Biochemist: The target is a bacterial PIN domain-containing protein: MSRYKVLVDSSVWIQYFKKGKLPILDRLIEENLICVNELILTELIPILKKQQHYVAIDSLNSLELIPLKIDWELIREYQFMNLKNGINKVGIPDLMILQQAIEEKMTLYTLDKHFELMNEIYNFELVGKS

The starting antibody Fv, numbered sequentially along each chain, is: VH: QVQLVQSGAEVKKPGSSVKVSCKASGGTSDDYLVSWVRQAPGQGLEYLGWIDHEDGETKYNEKFKGRVTITADKSTSTAYMELSSLRSEDTAVYYCARQDFGDDDSLYEYDYWGQGTMVTVSS VL: DVVMTQSPLSLPVTLGQPASISCRSSQSLLQSPFKTLVYWFQQRPGQSPRRLIYKTSHRDSGVPDRFSGSGSGTDFTLKISRVEAEDVGVYYCMQSSIDTDTFGQGTKLEIK

The two are predicted to dock like this:
Amino acid sequence: MSRYKVLVDSSVWIQYFKKGKLPILDRLIEENLICVNELILTELIPILKKQQHYVAIDSLNSLELIPLKIDWELIREYQFMNLKNGINKVGIPDLMILQQAIEEKMTLYTLDKHFELMNEIYNFELVGKS
Amino acid sequence: QVQLVQSGAEVKKPGSSVKVSCKASGGTSDDYLVSWVRQAPGQGLEYLGWIDHEDGETKYNEKFKGRVTITADKSTSTAYMELSSLRSEDTAVYYCARQDFGDDDSLYEYDYWGQGTMVTVSS
Amino acid sequence: DVVMTQSPLSLPVTLGQPASISCRSSQSLLQSPFKTLVYWFQQRPGQSPRRLIYKTSHRDSGVPDRFSGSGSGTDFTLKISRVEAEDVGVYYCMQSSIDTDTFGQGTKLEIK
């Protein structure tokens, strides 16, 4: 593993499609430093189809896809540790993203504040700034 | 339906400043941008900058570097554009425009414009 | 700064006939295909501008379906399938993809 990659979640992508004012994401795209997983595609593609954003769909499908390998016992343990530490209402999709970011040692780019809270507990990198 | 009402016409001397207001009525969204665009007599449109209502972020046209300030007052639903160090070529109609964004799952946008404010810069 | 160049600058059209306005950017609009932010505006005589098209091809609410936008890279087009008397005015393209938002110089549509 010699290549820096950033996992960009749906919250960032949605903001990008709405307003297009994310200089950090612009740079990461230009430098080919981003990746996605099947969960993120599943959250985005239906919305993009409804809006007929077919070029964006094709572009998302061309990104490096990191396979999800879910350890469900670990997911349950993450949620238990979150609850013990007062981190509530974290959805299962976010726990799956958390596991992947930790295990693949990927930096996560997200606008979801749950990941800021979880970063206090778990060892993974967040893109600085929103 | 959002309506934008701008302050009245102004006559200014070179070197002074002008502050144009843009008051919104109606609408329920907090996720919107307010942009300022001007049009000199007989000319096309030119962007000055924008402010994001949600987070207060601003961006300015570099051509106006340091002369344009865009602000907003959430309590009165009013945005402001101030242009300093006025020159005769700043004579124009100044428009505010507002872009409202829909829910994350829709990605629709809505566009609203003020009536324009004539600013005349003459000695 | 990106220069947006429209053609034609003056467009006389017979009622009921199609119209097409081109807009070309001085450089490829930089973002990947995720972000193509080209907009089209209409300004009727004596009125404020009105956005017709956002993000290259999406019609704003209340815009008749006879208006359509398309394009990529450097070349963008606004089409009116059948021109009506109310379509008289000046049409502007604008890019918001690279740094400063920039408008084209405008295309005056007239009924001949």
């Amino acid at each position: 593993m010699s290549r820096y990659k950033v996992l960009v979640d749906s919250s960032v992508w949605i903001q990008y499609f709405k307003k297009g004012k994310l200089p950090i994401l612009d740079r990461l795209i230009e430098e080919n430093l981003i990746c996605v997983n099947e969960l993120i595609l599943t959250e985005l593609i239906p919305i993009l189809k409804k809006q007929q954003h077919y070029v964006a769909i094709d572009s998302l499908n061309s990104l490096e896809l990191i396979p999800l390998k879910i350890d469900w016992e670990l997911i349950r343990e993450y949620q238990f540790m979150n609850l013990k530490n007062g981190i509530n209402k974290v959805g299962i999709p976010d726990l799956m993203i958390l596991q992947q970011a930790i295990e693949e040692k990927m930096t996560l780019y997200t606008l979801d504040k749950h990941f800021e809270l979880m970063n206090e507990i778990y060892n993974f990198e967040l893109v600085g700034k929103s | 339906q959002v309506q934008l009402v701008q302050s009245g016409a102004e006559v200014k001397k070179p070197g002074s400043s002008v502050k144009v207001s843009c008051k919104a009525s109606g609408g329920t969204s907090d996720d919107y941008l307010v942009s300022w665009v001007r049009q000199a007599p007989g000319q096309g449109l030119e962007y000055l900058g924008w402010i994001d209502h949600e987070d207060g972020e601003t961006k300015y046209n570099e051509k106006f570097k340091g002369r344009v300030t865009i602000t907003a007052d959430k309590s009165t639903s009013t945005a402001y554009m101030e242009l300093s160090s006025l020159r005769s070529e700043d004579t124009a109609v100044y428009y505010c425009a507002r872009q409202d964004f829909g829910d994350d799952d829709s990605l629709y946008e809505y566009d609203y414009w003020g009536q324009g404010t004539m600013v005349t810069v003459s000695s | 700064d990106v220069v947006m160049t429209q053609s034609p600058l003056s467009l006389p059209v017979t009622l009921g006939q199609p119209a097409s306005i081109s807009c070309r950017s001085s450089q490829s609009l930089l973002q990947s295909p995720f972000k193509t932010l080209v907009y089209w505006f209409q300004q009727r005589p004596g009125q404020s501008p009105r956005r017709l098209i956002y993000k290259t091809s999406h019609r704003d609410s209340g815009v008749p379906d006879r208006f359509s936008g398309s394009g990529s890279g450097t070349d963008f087009t606004l089409k009116i399938s059948r021109v009506e008397a109310e379509d008289v005015g000046v049409y502007y393209c604008m890019q918001s993809s690279i740094d400063t938002d920039t408008f084209g110089q405008g295309t005056k549509l007239e009924i001949k």

Every structure and binding effect we discuss is computed rather than measured.

The first step puts leucine in place of heavy-chain Asp105, in CDR-H3, which grazes target Ile47 and Lys50. What happens?

Structural biologist: The swap is expected to reduce affinity, so the starting design remains the parent, our running best. No reliable pose emerges, and those faint contacts don't explain the loss.

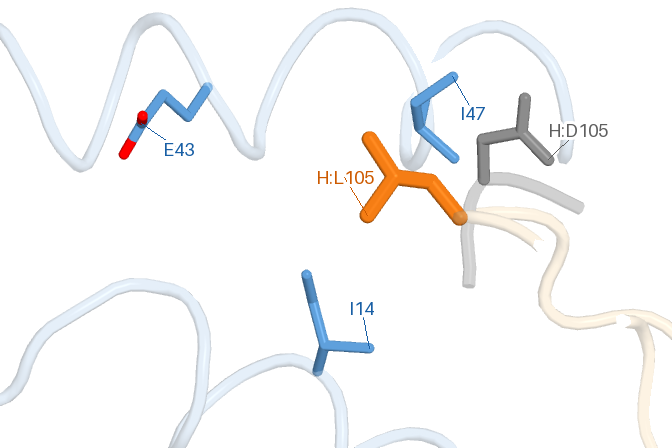
Leucine (orange) in place of heavy-chain Asp105 (gray), with target Ile14, Glu43 and Ile47 (blue). These views use one predicted model apiece and draw its polar contacts as dashes; the text goes by what most predictions agree on, which may be fewer bonds.

Biochemist: Next come tryptophan, glutamine and phenylalanine in place of heavy-chain Asp31, Phe101 and Asp105, and isoleucine in place of light-chain Pro33. Asp31 salt-bridges target Lys18 and Lys19, Phe101 lies against both, and Pro33 meets target Ser59.

Structural biologist: Predicted affinity falls sharply, and the pose is uncertain. Losing the lysines' partners may contribute, though no swap is isolated.

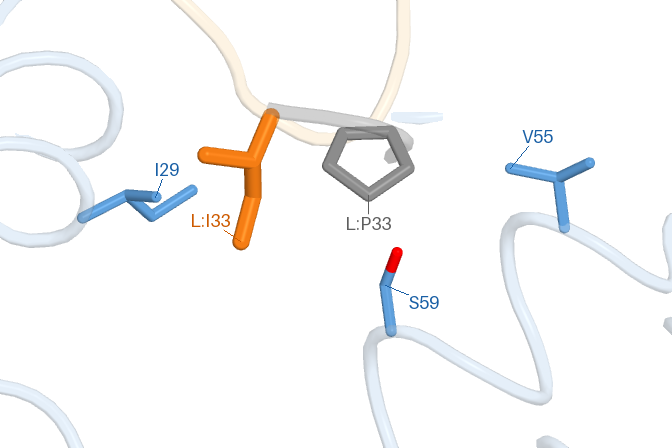
Isoleucine in place of light-chain Pro33, with target Ile29, Val55 and Ser59.

Biochemist: What about methionine in place of heavy-chain Asp104, with valine, methionine and alanine in place of light-chain Pro33, Phe34 and Ser96? Asp104 pairs with target Lys18, Ser96 skims target Lys21, and Phe34 nestles among target Trp13, Tyr16, Phe17, Ile29 and Leu60.

Structural biologist: They are expected to reduce affinity greatly. There is no dependable pose, but flexible methionine may fill that hydrophobic patch less well than a ring.

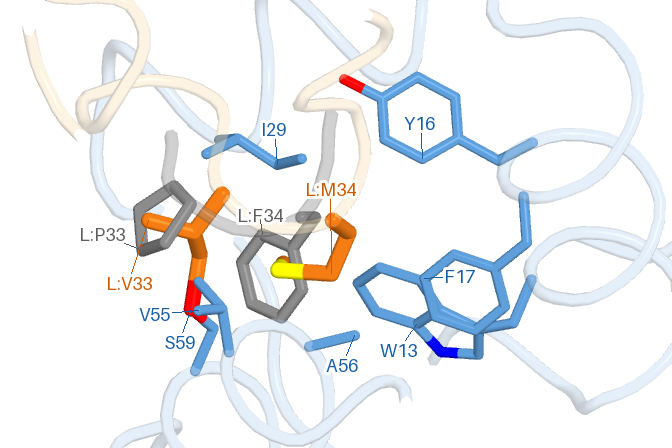
Methionine and valine in place of light-chain Phe34 and Pro33, with target Trp13, Tyr16, Phe17 and Ser59.

Biochemist: And aspartate in place of heavy-chain Tyr108, which rests against target Gln51?

Structural biologist: That is expected to enhance affinity, and it becomes the parent. Asp108 hydrogen-bonds to Gln51, whose amide probably prefers this polar partner.

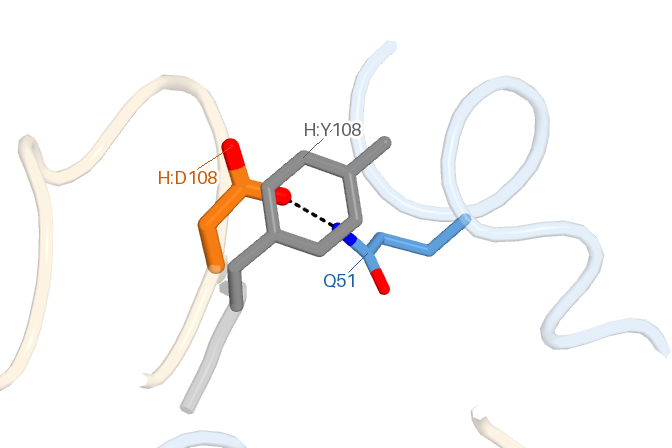
Aspartate in place of heavy-chain Tyr108, with target Gln51.

Biochemist: Now take aspartate and tyrosine in place of heavy-chain Leu107 and Asp111, and leucine in place of light-chain Gln31. Only Leu107 has steady contacts, with target Phe17, Lys18, Ile47 and Gln51.

Structural biologist: Expected affinity drops. Asp107 keeps Gln51 and hydrogen-bonds to target His53, but leaves Phe17 and Ile47, while other hydrogen bonds to Gln51 disappear. A charge probably suits that greasy surface poorly.

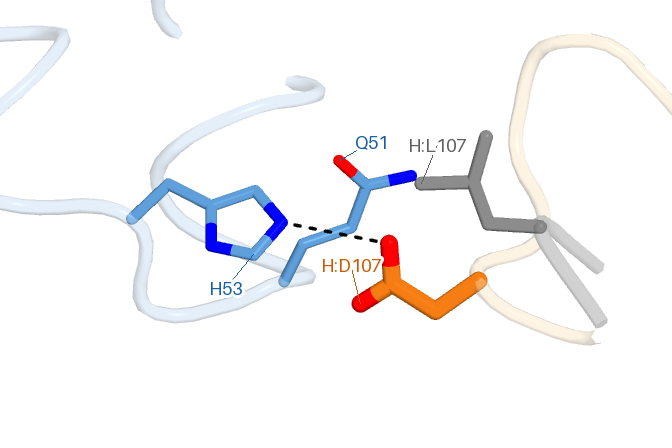
Aspartate in place of heavy-chain Leu107, with target Gln51 and His53, the parent overlaid on the new pose.

Biochemist: How about aspartate, tyrosine and leucine in place of heavy-chain Leu33, Phe101 and Glu109? Phe101 leans on target Lys18 and Lys19, while the others each brush one of them.

Structural biologist: A large loss of affinity is predicted. Without a trustworthy pose, the cause stays unclear.

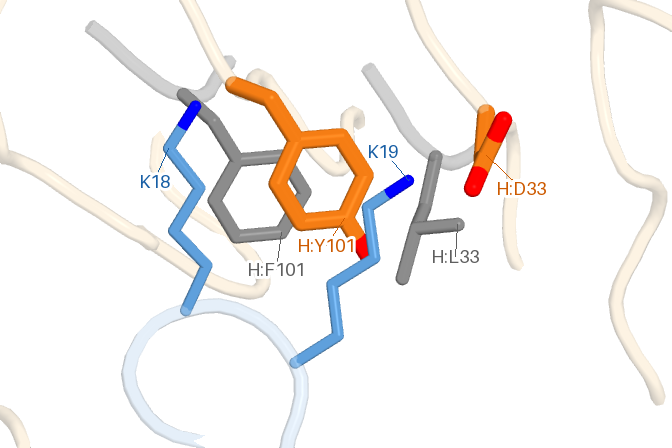
Tyrosine and aspartate in place of heavy-chain Phe101 and Leu33, overlaid on the parent's pose, with target Lys18 and Lys19.

Biochemist: This step puts glutamate, tyrosine, leucine and lysine in place of heavy-chain Asp31, Glu54, Asp105 and Ser106. On the target, they respectively bridge those lysines, graze Lys19, graze Ile47 and make a backbone hydrogen bond to Gln51.

Structural biologist: The set is expected to reduce affinity severely. Its placement is unresolved, but a less negative surface may complement the lysines poorly.

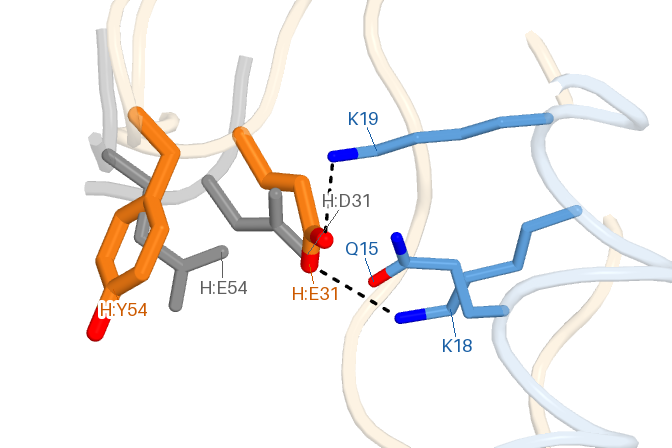
Glutamate and tyrosine in place of heavy-chain Asp31 and Glu54, with target Gln15, Lys18 and Lys19.

Biochemist: What of phenylalanine, asparagine and aspartate in place of heavy-chain Leu33, Asp55 and Leu107, plus arginine in place of light-chain Lys35? Asp55 has no stable contact, and Lys35 salt-bridges target Asp26.

Structural biologist: Modelled affinity declines, with no settled pose. Giving up Leu107's hydrophobic contacts is again a plausible cause.

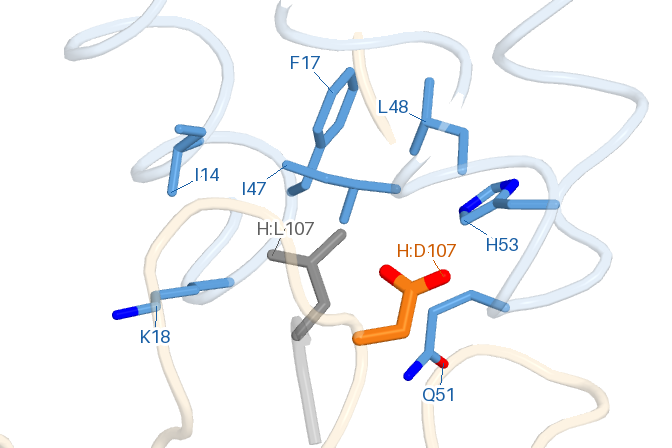
Aspartate in place of heavy-chain Leu107, overlaid on the parent's pose, with target Phe17, Ile47 and Gln51.

Biochemist: Then there are tyrosines in place of heavy-chain Phe101 and Asp103, and tryptophan in place of heavy-chain Leu107. All three touch target Lys18, Asp103 only faintly.

Structural biologist: Together they are expected to reduce affinity substantially. Bulkier side chains might crowd CDR-H3, though no reliable pose confirms it.

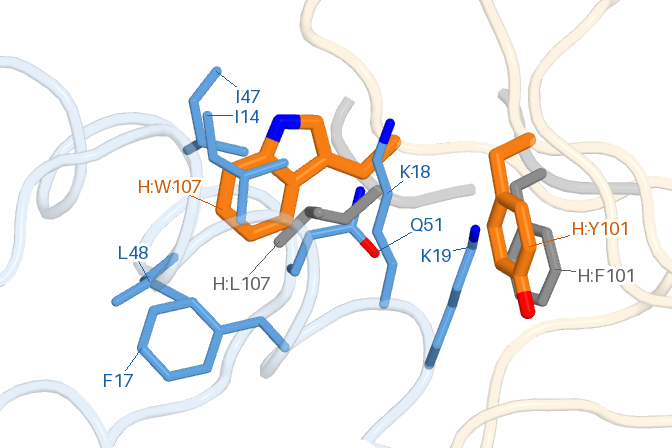
Tryptophan and tyrosine in place of heavy-chain Leu107 and Phe101, with target Phe17, Lys18, Lys19 and Ile47.

Biochemist: And tyrosine in place of heavy-chain Asp105, which just reaches target Ile47?

Structural biologist: Predicted affinity is essentially unchanged, so the parent stays. The ring lies against target Ile14 and Ile47, but added contact brings no evident benefit.

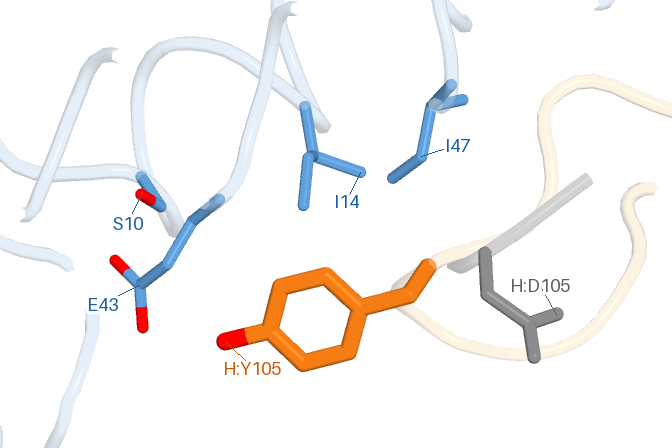
Tyrosine in place of heavy-chain Asp105, with target Ile14 and Ile47.

Biochemist: What about phenylalanine in place of heavy-chain Asp52, the CDR-H2 residue salt-bridged to target Lys19?

Structural biologist: It is expected to reduce affinity. The ring meets target Lys19 and Lys21, which apparently cannot make up for the lost charge pair.

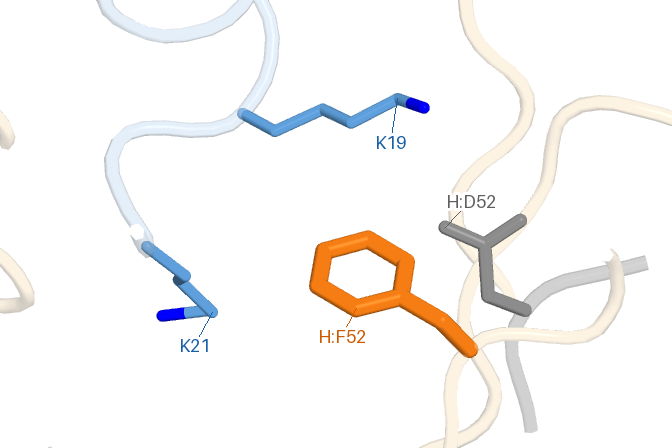
Phenylalanine in place of heavy-chain Asp52, with target Lys19 and Lys21.

Biochemist: Next are isoleucine, proline and phenylalanine in place of light-chain Lys35, Ser57 and His58. Lys35 pairs with target Asp26, Ser57 has no lasting contact, and His58 hydrogen-bonds to target Gln51's backbone.

Structural biologist: This step is expected to enhance affinity and gives the new parent. Ile35 settles against target Tyr16 and Phe17, and Phe58 against target Gln51 and His53. Light-chain Phe34 gains a backbone hydrogen bond to that histidine. Nonpolar packing may outweigh the lost polar bonds, but no single swap can take the credit.

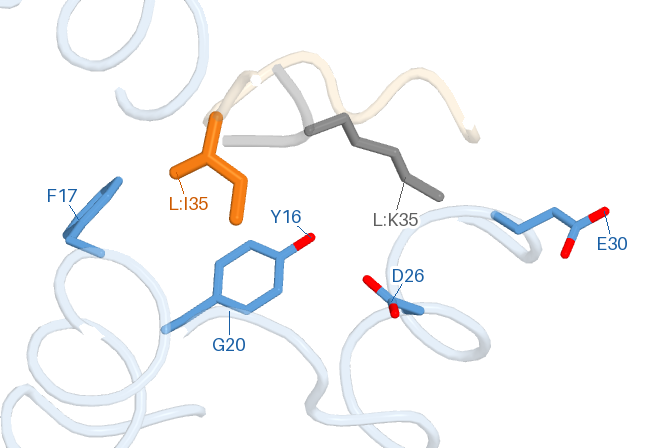
Isoleucine in place of light-chain Lys35, with target Tyr16, Phe17 and Asp26.

Biochemist: Consider isoleucine and asparagine in place of heavy-chain Leu33 and Asp55, with asparagine and serine in place of light-chain Ser32 and Thr100. Only Ser32 holds a steady contact, hydrogen-bonding to target Tyr16.

Structural biologist: Computed affinity rises, and all four carry forward. Asn32 keeps that bond and also reaches target Ile29, while Ile33 skims target Lys19. Asparagine's extra length may help, though it isn't tested alone.

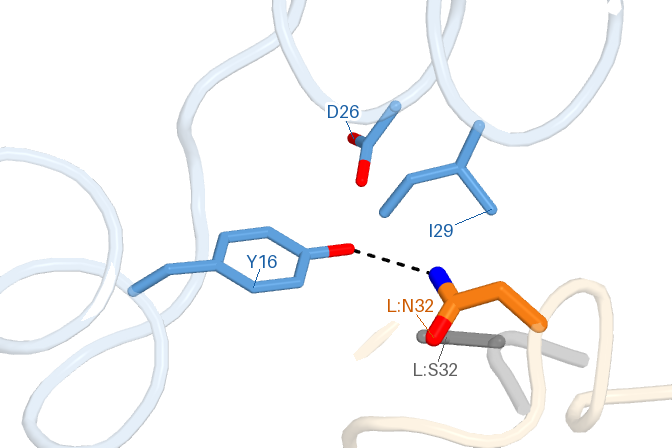
Asparagine in place of light-chain Ser32, with target Tyr16, Asp26 and Ile29.

Biochemist: What about tyrosine and aspartate in place of heavy-chain Asp104 and Leu107, and histidine in place of light-chain Phe58? Asp104 now only brushes the target, Leu107 covers target Phe17, Ile47 and Gln51, and Phe58 meets target Gln51 and His53.

Structural biologist: These are expected to reduce affinity steeply. Tyr104 adds packing and hydrogen-bonds to the backbone of target Glu43 and Leu44, and His58 bonds to His53. But Asp107 abandons Phe17 and Ile47, which probably costs more.

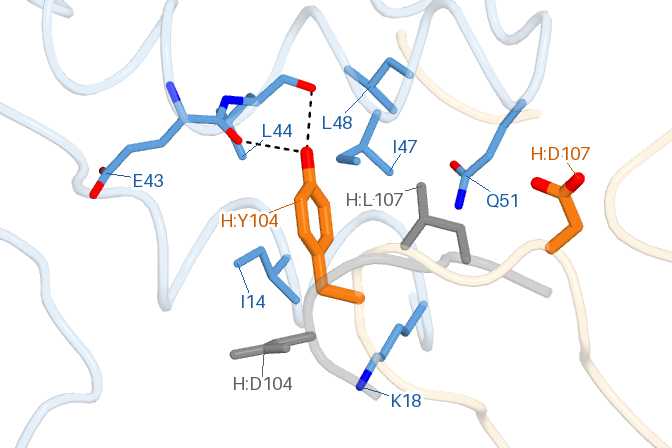
Tyrosine and aspartate in place of heavy-chain Asp104 and Leu107, with target Ile14, Leu44, Ile47 and Gln51.

Biochemist: And arginine in place of heavy-chain Gln99, which has no consistent target contact?

Structural biologist: Expected affinity holds level, and the parent is kept. Arginine scarcely reaches target Lys18, probably too little to matter.

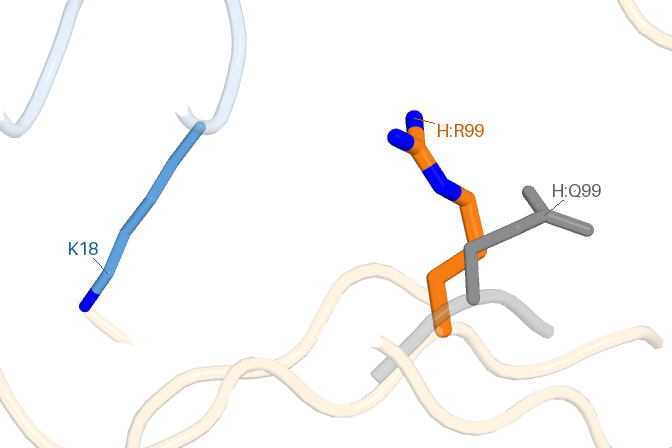
Arginine in place of heavy-chain Gln99, with target Lys18.

Biochemist: How about leucine, isoleucine and tryptophan in place of light-chain Pro33, Phe34 and Tyr54? Pro33 meets target Ser59, Phe34 fills the hydrophobic patch, and framework Tyr54 grazes target Gln51.

Structural biologist: The prediction is much weaker affinity. Leu33 reaches target Ile29 and Trp54 makes no steady contact, while Ile34 loses target Tyr16, Ile29, His53 and Leu60. A smaller, branched side chain likely underfills the patch.

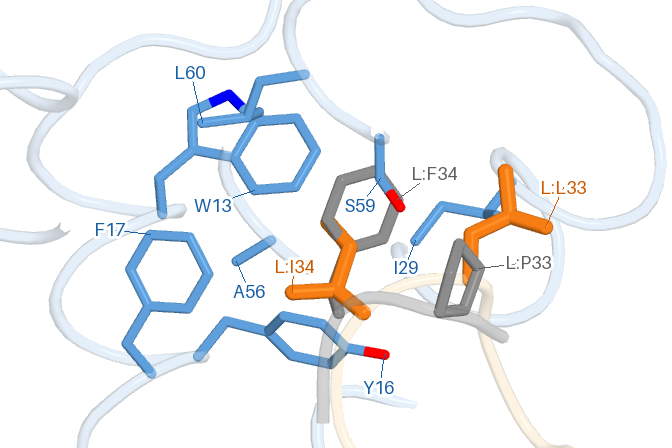
Isoleucine and leucine in place of light-chain Phe34 and Pro33, with target Trp13, Phe17, Ile29 and Ser59.

Biochemist: Which design comes out best?

Structural biologist: The one carrying heavy-chain Ile33, Asn55 and Asp108 with light-chain Asn32, Ile35, Pro57, Phe58 and Ser100. These swaps are expected to enhance affinity greatly over the start, with moderate confidence in the modelled interface. Its sequence is: VH: QVQLVQSGAEVKKPGSSVKVSCKASGGTSDDYIVSWVRQAPGQGLEYLGWIDHENGETKYNEKFKGRVTITADKSTSTAYMELSSLRSEDTAVYYCARQDFGDDDSLDEYDYWGQGTMVTVSS VL: DVVMTQSPLSLPVTLGQPASISCRSSQSLLQNPFITLVYWFQQRPGQSPRRLIYKTPFRDSGVPDRFSGSGSGTDFTLKISRVEAEDVGVYYCMQSSIDSDTFGQGTKLEIK

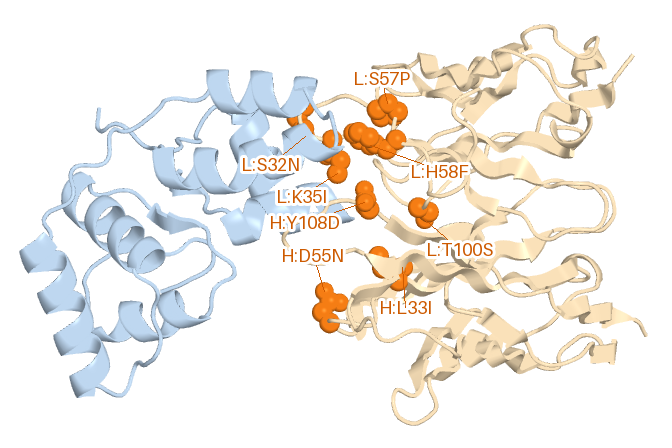
The final complex, with the target pale blue, the binder pale orange and changed side chains as orange spheres.

Biochemist: So what does this target want?

Structural biologist: The predictions favor acids at heavy-chain 31, 52 and 54 facing target Lys18 and Lys19, with heavy-chain Phe101 alongside. They also favor two hydrophobic anchors: heavy-chain Leu107 against target Phe17 and Ile47, and light-chain Phe34 among target Trp13, Tyr16 and Phe17. Nonpolar residues at light-chain 35 and 58 and asparagine at light-chain 32 appear to extend that surface.

They disfavor aspartate at heavy-chain 107, removing the ring at light-chain 34, taking away the lysines' acidic partners and enlarging several CDR-H3 residues together. Most of this evidence comes from combined swaps, so the individual preferences remain inferences.